# A nanobody against the helices of a Runella DUF86 protein

A tyrosine stands out from one of this target's helices, and the starting nanobody surrounds it with phenylalanines, a histidine and a tryptophan. Let's take that as our landmark. The target is a DUF86 domain-containing protein from Runella. Every structure and outcome here is computed, with each effect judged by a prediction model's score for the interface and none confirmed by experiment.

The target sequence is: MKSDLLYLEHIQGCLLTIIEYTEEVSLEQFMQQRMIQDACIRQFEVMGEATKRVSMELREKYPSIKWKQMAGFRDRLIHDYLNVDLDLVWNASKYTSISLLIEIEEVLRVEINNEQTN

The starting nanobody is: EVQLVESGGGLVEAGGSLRLSCVASGLTLSDYDSAWFRQVPGQEREFVSHISSGRGLTYYADSVKGRFTISRDNAKNAMYLQMNELKPDDTAVYYCAAWGLDTDDPNSLDPILFWGQGTQVTVSS

Modelled complex:
């Protein structure tokens, strides 16, 4: 549980960074600017690695979160870097990141409060 | 084969309502992030609304918040956009999209982002 909180905080940090990177960025700008693309992809890779280190106990407690897909996204980006679908990265960066952040912050809030009240 | 099919577009007077439908085959929508986008010819595609995989958390563009409602019916494998208080500025082709982050097969290169063909919404003054 304590190590799980560390990895959840890393996931949260990646999501916040992706949201910041794409703030005030249009789809057209994203498609034309490799630096932003690579920055977002890097954060998804770090998120995937952190996700793999979250315990199965915690993942089973929150089954609505797509833990397996989050972890697998890293492996997909590494294996298929020449064929990365930039529309997918944009949708994940701009829209998926927001909903995942809400879910991860809720998990953090619940798990931190449990430790504080017990 | 994955298909997303939009329906429910048409011509409506300002202040009116429409309900768009996006019916999926070849995938289970609740396992995917889903969204509505819209596009006016010659302009950039605009985000309208998103419903997340699993719990179905919803998010709206500021321009439609309070007027549009996204929902999902898992039994029908469909996503909907209820559009109320329509304005001429809402005139566009509306597209549904669904995407995941990965497949269950780590060696698969199959697409995980899908788009519908679009449905025209025209709001007259």
């Amino acid at each position: 549980m304590k190590s799980d909180l560390l990895y959840l905080e890393h996931i949260q940090g990646c999501l916040l960074t992706i949201i910041e990177y794409t703030e005030e960025v249009s789809l057209e700008q994203f498609m034309q600017q490799r630096m932003i693309q690579d920055a977002c992809i890097r954060q998804f890779e770090v998120m995937g690695e952190a996700t793999k280190r979250v315990s199965m106990e915690l993942r089973e407690k929150y089954p609505s979160i797509k833990w397996k897909q989050m972890a697998g996204f890293r492996d997909r980006l590494i294996h298929d870097y020449l064929n990365v679908d930039l529309d997918l990265v944009w949708n994940a960066s701009k829209y998926t990141s927001i909903s995942l952040l809400i879910e991860i912050e809720e998990v953090l809030r619940v798990e931190i409060n449990n430790e504080q009240t017990n | 084969e994955v298909q997303l099919v939009e329906s429910g577009g048409g011509l409506v007077e300002a202040g009116g309502s429409l309900r768009l439908s996006c019916v999926a085959s070849g995938l289970t929508l609740s396992d995917y992030d889903s969204a509505w986008f819209r596009q006016v010819p010659g302009q950039e595609r605009e985000f309208v609304s998103h419903i997340s995989s699993g719990r179905g958390l919803t998010y709206y563009a500021d321009s439609v918040k309070g007027r549009f409602t996204i929902s999902r019916d898992n039994a029908k494998n469909a996503m909907y956009l209820q559009m109320n208080e329509l304005k001429p500025d809402d005139t566009a082709v509306y597209y549904c999209a669904a995407w995941g982050l990965d497949t269950d097969d780590p060696n698969s290169l199959d697409p995980i982002l899908f788009w519908g063909q679009g449905t025209q919404v025209t709001v007259s003054s």

Numbering is sequential along each chain and follows no antibody scheme. Our landmark is target Y95, and its binder partners are F37, F47, H50 and W99. To one side, CDR2 reaches target I102 and E106. To the other, CDR3 spreads over target Q69, R76 and L88.

Every substitution is in the binder. Each mutant is made from the best design so far, the incumbent, and compared with it.

## CDR2 and CDR1, near target K66 and T96

We begin with S53R, in CDR2, where the serine only grazes target K66. The mutant ranks far worse. The arginine forms a salt bridge with target E103 and a hydrogen bond to the backbone of target S64, but it also brings a positive charge close to K66, and the nanobody docks differently. That repulsion and the added bulk may outweigh the new bonds.

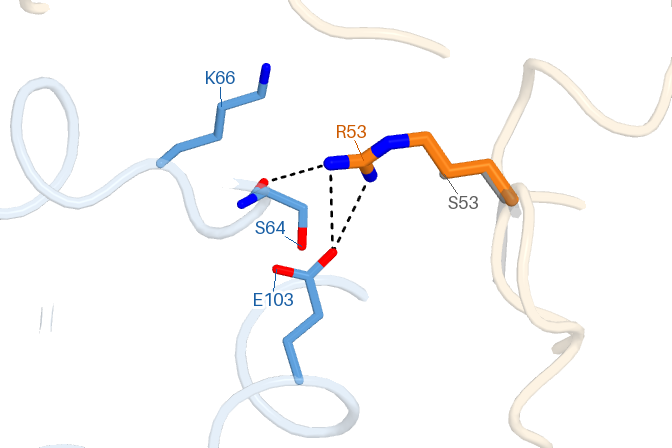
S53R near target S64, K66 and E103, with the old side chain gray, the new one orange and target residues blue. Throughout, dashed lines are the polar contacts of just the one model drawn; the text counts only contacts that most of the models share.

D33K reverses a charge in CDR1, where the aspartate rests against target T96 and hydrogen-bonds to it. This is computed to be highly unfavorable. The model finds no pose it trusts, so we have no new contacts to read. Plausibly, a long, positive lysine cannot stand in for a short hydrogen-bond acceptor.

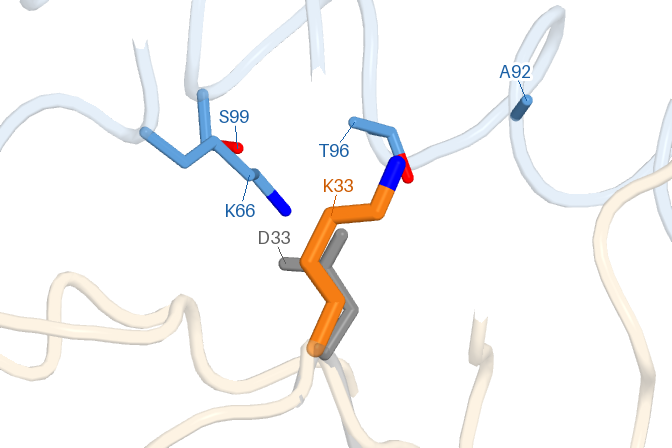
D33K laid onto the earlier pose, with target K66, A92, T96 and S99.

## CDR3, along target K68 and Q69

G100F puts an aromatic ring on a glycine that just brushes target Q69 and L88. The result is inferior by the score. The phenylalanine finds no consistent partner, and framework E44 loses its hydrogen bond to the backbone of target E28. The ring seems to add bulk with nothing in return.

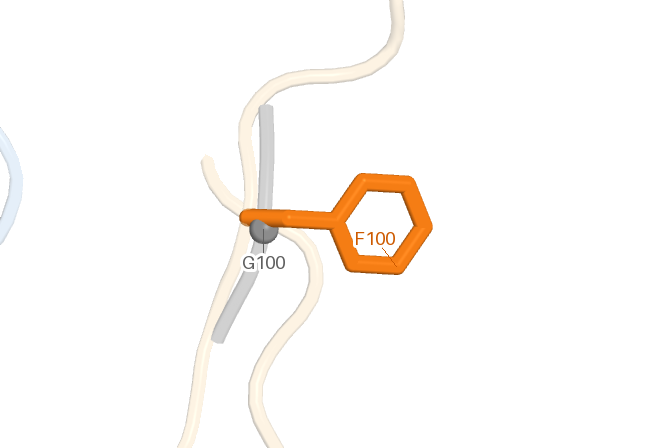
G100F, with no target residue near enough to draw.

Further along the loop comes D104S, at an aspartate in marginal contact with target K68. We expect a much weaker binder. The serine makes no lasting contact and the pose shifts: binder L101 leaves target M70, binder D102 leaves target G72, and binder D110 loses its backbone hydrogen bond to target R76. The aspartate may help position the whole loop, perhaps through attraction to K68.

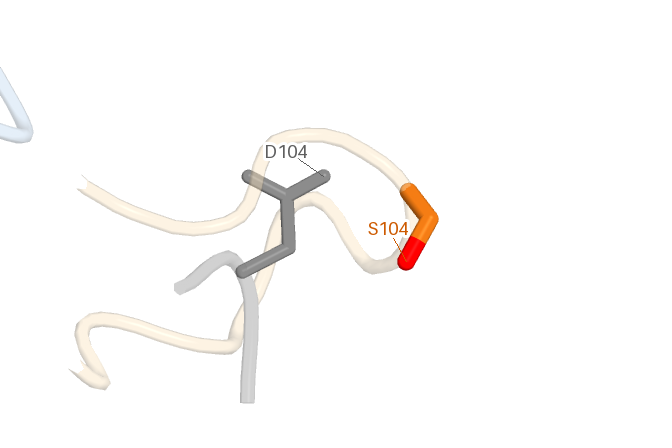
D104S, with no target residue in drawing range.

Now L101I. This leucine nestles among target Q69, M70, F73 and T96, and its backbone hydrogen-bonds to Q69. The mutant ranks worse. Isoleucine still touches Q69 and F73, but gives up the rest, including the hydrogen bond. It branches closer to the backbone than leucine does, which probably spoils the fit.

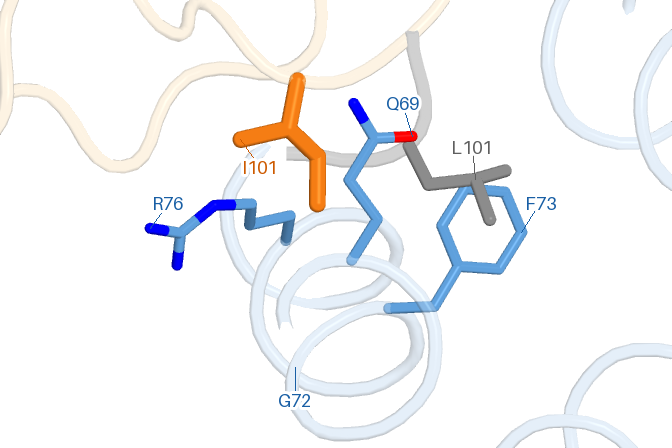
L101I beside target Q69, G72, F73 and R76.

## CDR2 and CDR1, from target T96 to E106

In R55N, we replace a CDR2 arginine that leans on target S64 and forms a salt bridge with target E106. By the score, the mutant is far inferior, and no reliable pose emerges. Asparagine has neither the charge nor the reach for that bridge, which is the likely cost.

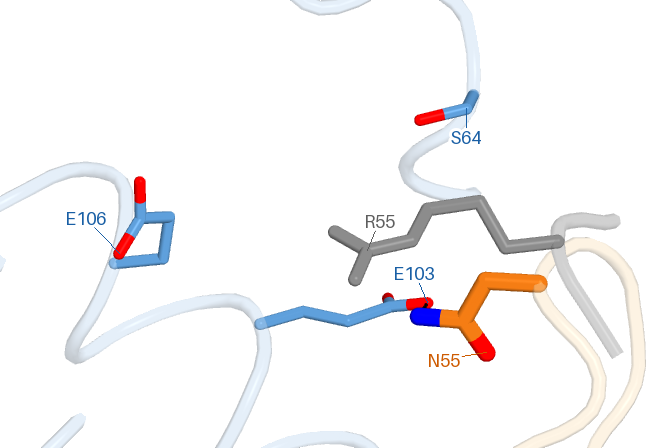
R55N with target S64, E103 and E106.

D33E keeps the charge of the aspartate bonded to target T96 and lengthens it by one carbon. The change is computed to be unfavorable. Glutamate still touches T96, but its hydrogen bond goes to target S99. Meanwhile, binder L57 loses S99, and binder L101 and D102 lose target M70 and G72. Together with the lysine, this suggests that length matters here as well as charge.

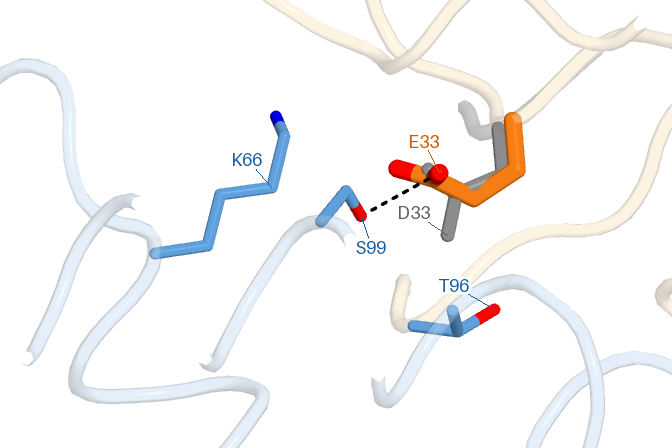
D33E with target K66, T96 and S99.

Back in CDR2, S52Q enlarges a serine that hardly reaches target S99. It ranks far worse, and the model cannot place the nanobody with confidence. Such a faint contact does not explain the result, though there may simply be no room for glutamine.

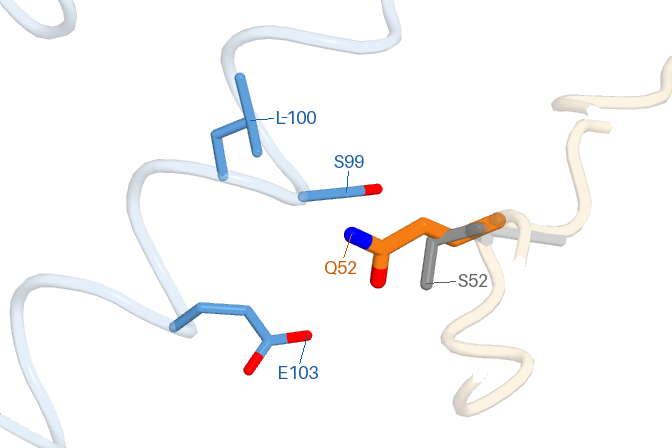
S52Q near target S99, L100 and E103.

## CDR3, between target L88 and Q69

L113T alters a leucine that lies against target D87 and L88. This mutant is expected to be a much weaker binder. Its docking is too uncertain to interpret, but a smaller, more polar threonine would presumably cover that surface poorly.

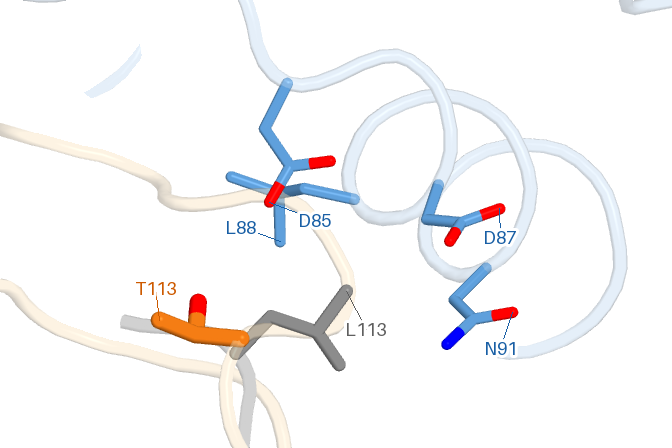
L113T laid onto the earlier pose, with target D85, D87, L88 and N91.

With G100Q, we return to the glycine that skims target Q69 and L88. The mutant ranks better and becomes the incumbent. The glutamine settles against Q69, and binder S108 gains a backbone hydrogen bond to target R76. A side chain that can lie along Q69, as the phenylalanine does not, may steady the loop.

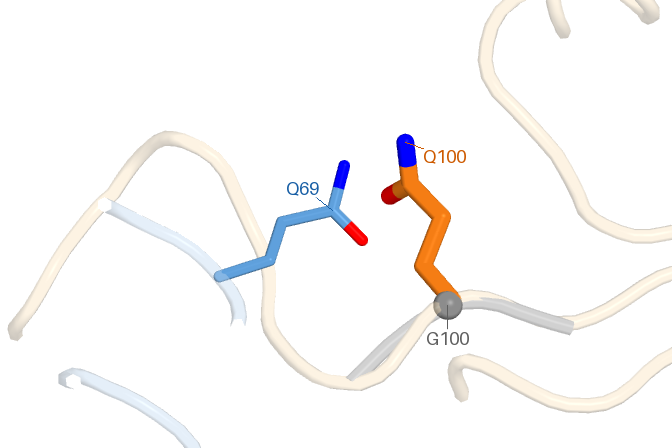
G100Q beside target Q69.

## CDR2 and CDR3, around target K66 and Q69

With Q100 in place, we revisit S53R, at the serine on the fringe of target K66. It is inferior by the score. As before, the pose changes, and the arginine bonds to target E103 and the S64 backbone while sitting near the like charge of K66. A new salt bridge apparently does not pay for that arrangement.

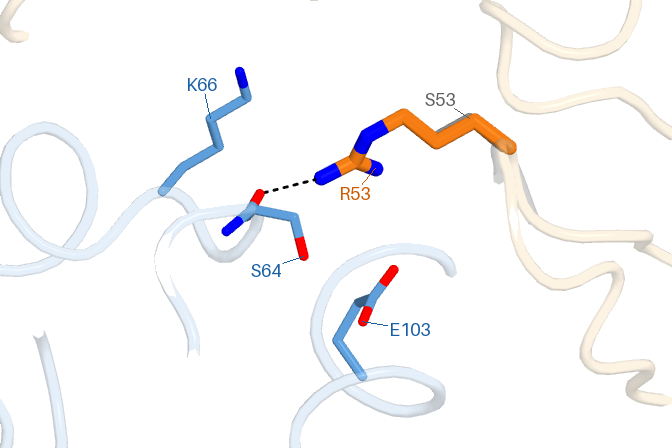
S53R in the Q100 background, with target S64, K66 and E103.

L101I also returns, with the leucine still bonded to target Q69 and touching Q69, M70, F73 and T96. The prediction is a weaker binder. This time isoleucine keeps its packing with Q69, M70 and T96 but loses F73, while binder D102 gains contact with target F73 and R76. Both isoleucine mutants lack the backbone hydrogen bond to Q69, making that the likeliest shared cause.

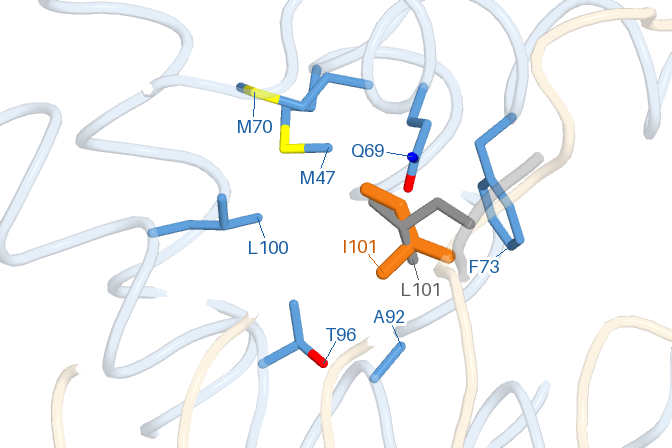
L101I in the Q100 background, among target residues including Q69, M70, F73 and T96.

Q100I exchanges the glutamine resting on target Q69 for a nonpolar side chain. It ranks about level, so we keep Q100. Isoleucine also meets Q69, although binder D102 loses its own contact there. This suggests that touching Q69 matters more than having a polar tip.

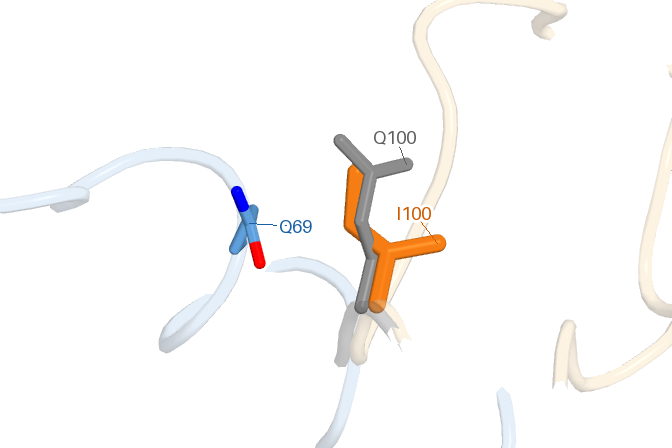
Q100I beside target Q69.

## CDR3, over target Y95 and L88

W99Y takes us to our landmark. The tryptophan spans target L88, N91 and Y95 and hydrogen-bonds to target T96. The substitution is computed to be unfavorable. The nanobody adopts a different pose, with the tyrosine only glancing off target Y95 and S99. A single ring probably cannot supply both the breadth of tryptophan and its well-placed hydrogen-bond donor.

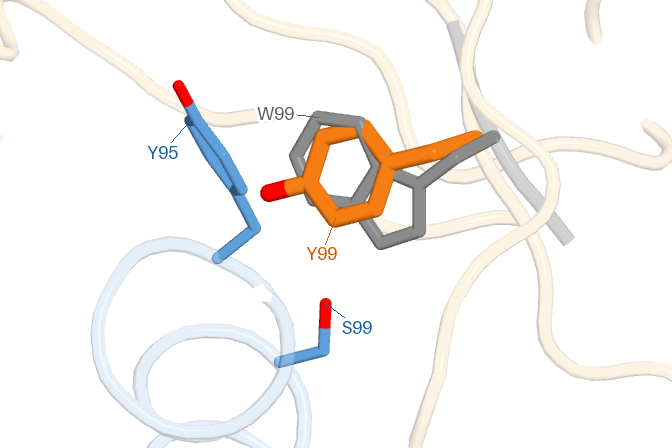
W99Y with target Y95 and S99.

Next is I112M, where the isoleucine presses against target R76 and L88. It is superior by the score and takes over as incumbent, carrying Q100 with it. Methionine keeps the same partners, and the changes appear elsewhere. Binder T103 gains a hydrogen bond to R76, and binder D104 a salt bridge with target K68, while binder L101 lets go of target T96 and binder D102 of target Q69. The flexible, unbranched side chain may allow the loop to settle toward those positive charges.

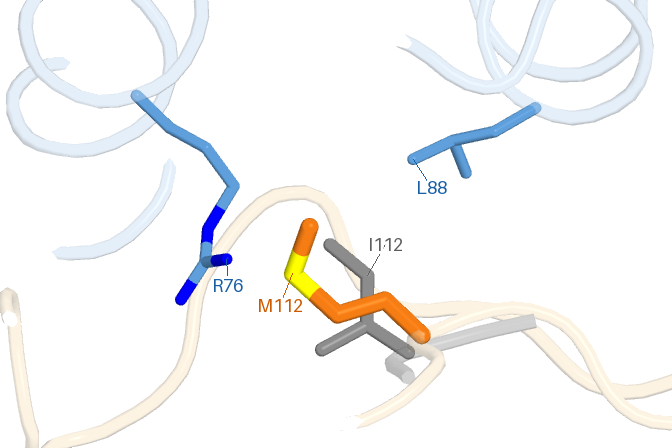
I112M with target R76 and L88.

## CDR2, against target I102

L57S shrinks a leucine that covers target S99 and I102. The mutant ranks far worse. Serine scarcely reaches I102, though binder Y59 now touches it. Binder D33 stops pressing on target T96, binder R55 loses its bridge to target E106, and binder T103 loses its bond to target R76. The leucine's nonpolar bulk probably braces this side of the interface.

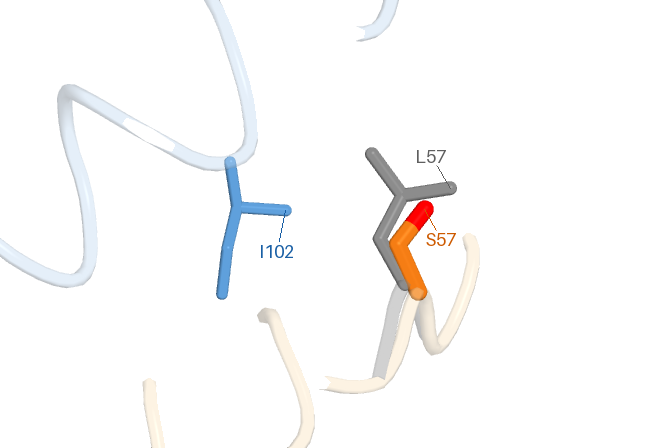
L57S beside target I102.

## What this target wants

The best design overall is G100Q + I112M, which ranks better than the start and has a confidently predicted interface.

Its sequence is: EVQLVESGGGLVEAGGSLRLSCVASGLTLSDYDSAWFRQVPGQEREFVSHISSGRGLTYYADSVKGRFTISRDNAKNAMYLQMNELKPDDTAVYYCAAWQLDTDDPNSLDPMLFWGQGTQVTVSS

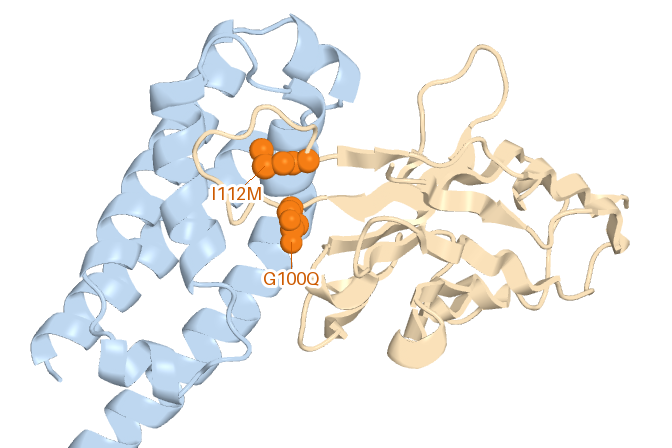
The whole final complex, with the target pale blue, the binder pale orange and the side chains that differ from the start as orange spheres.

The predictions favor an aromatic core around target Y95, with tryptophan at binder position 99. The surrounding framework residues and H50 stay in contact, though no mutant tests them. Around that core, leucine is preferred at binder 57 against target I102, at binder 101 against target Q69 and F73, and at binder 113 beside target D87.

Polar groups need the right charge and reach. The model favors a short aspartate at binder 33 for target T96, arginine at binder 55 for target E106, and aspartate at binder 104 for target K68. The computed gains come from CDR3: a medium-sized side chain at binder 100, glutamine or isoleucine, lying against target Q69, and methionine at binder 112 over target R76 and L88.

By these predictions, avoid glutamine and arginine in place of binder serines 52 and 53, phenylalanine at 100, isoleucine at 101, and small polar replacements for the leucines at 57 and 113.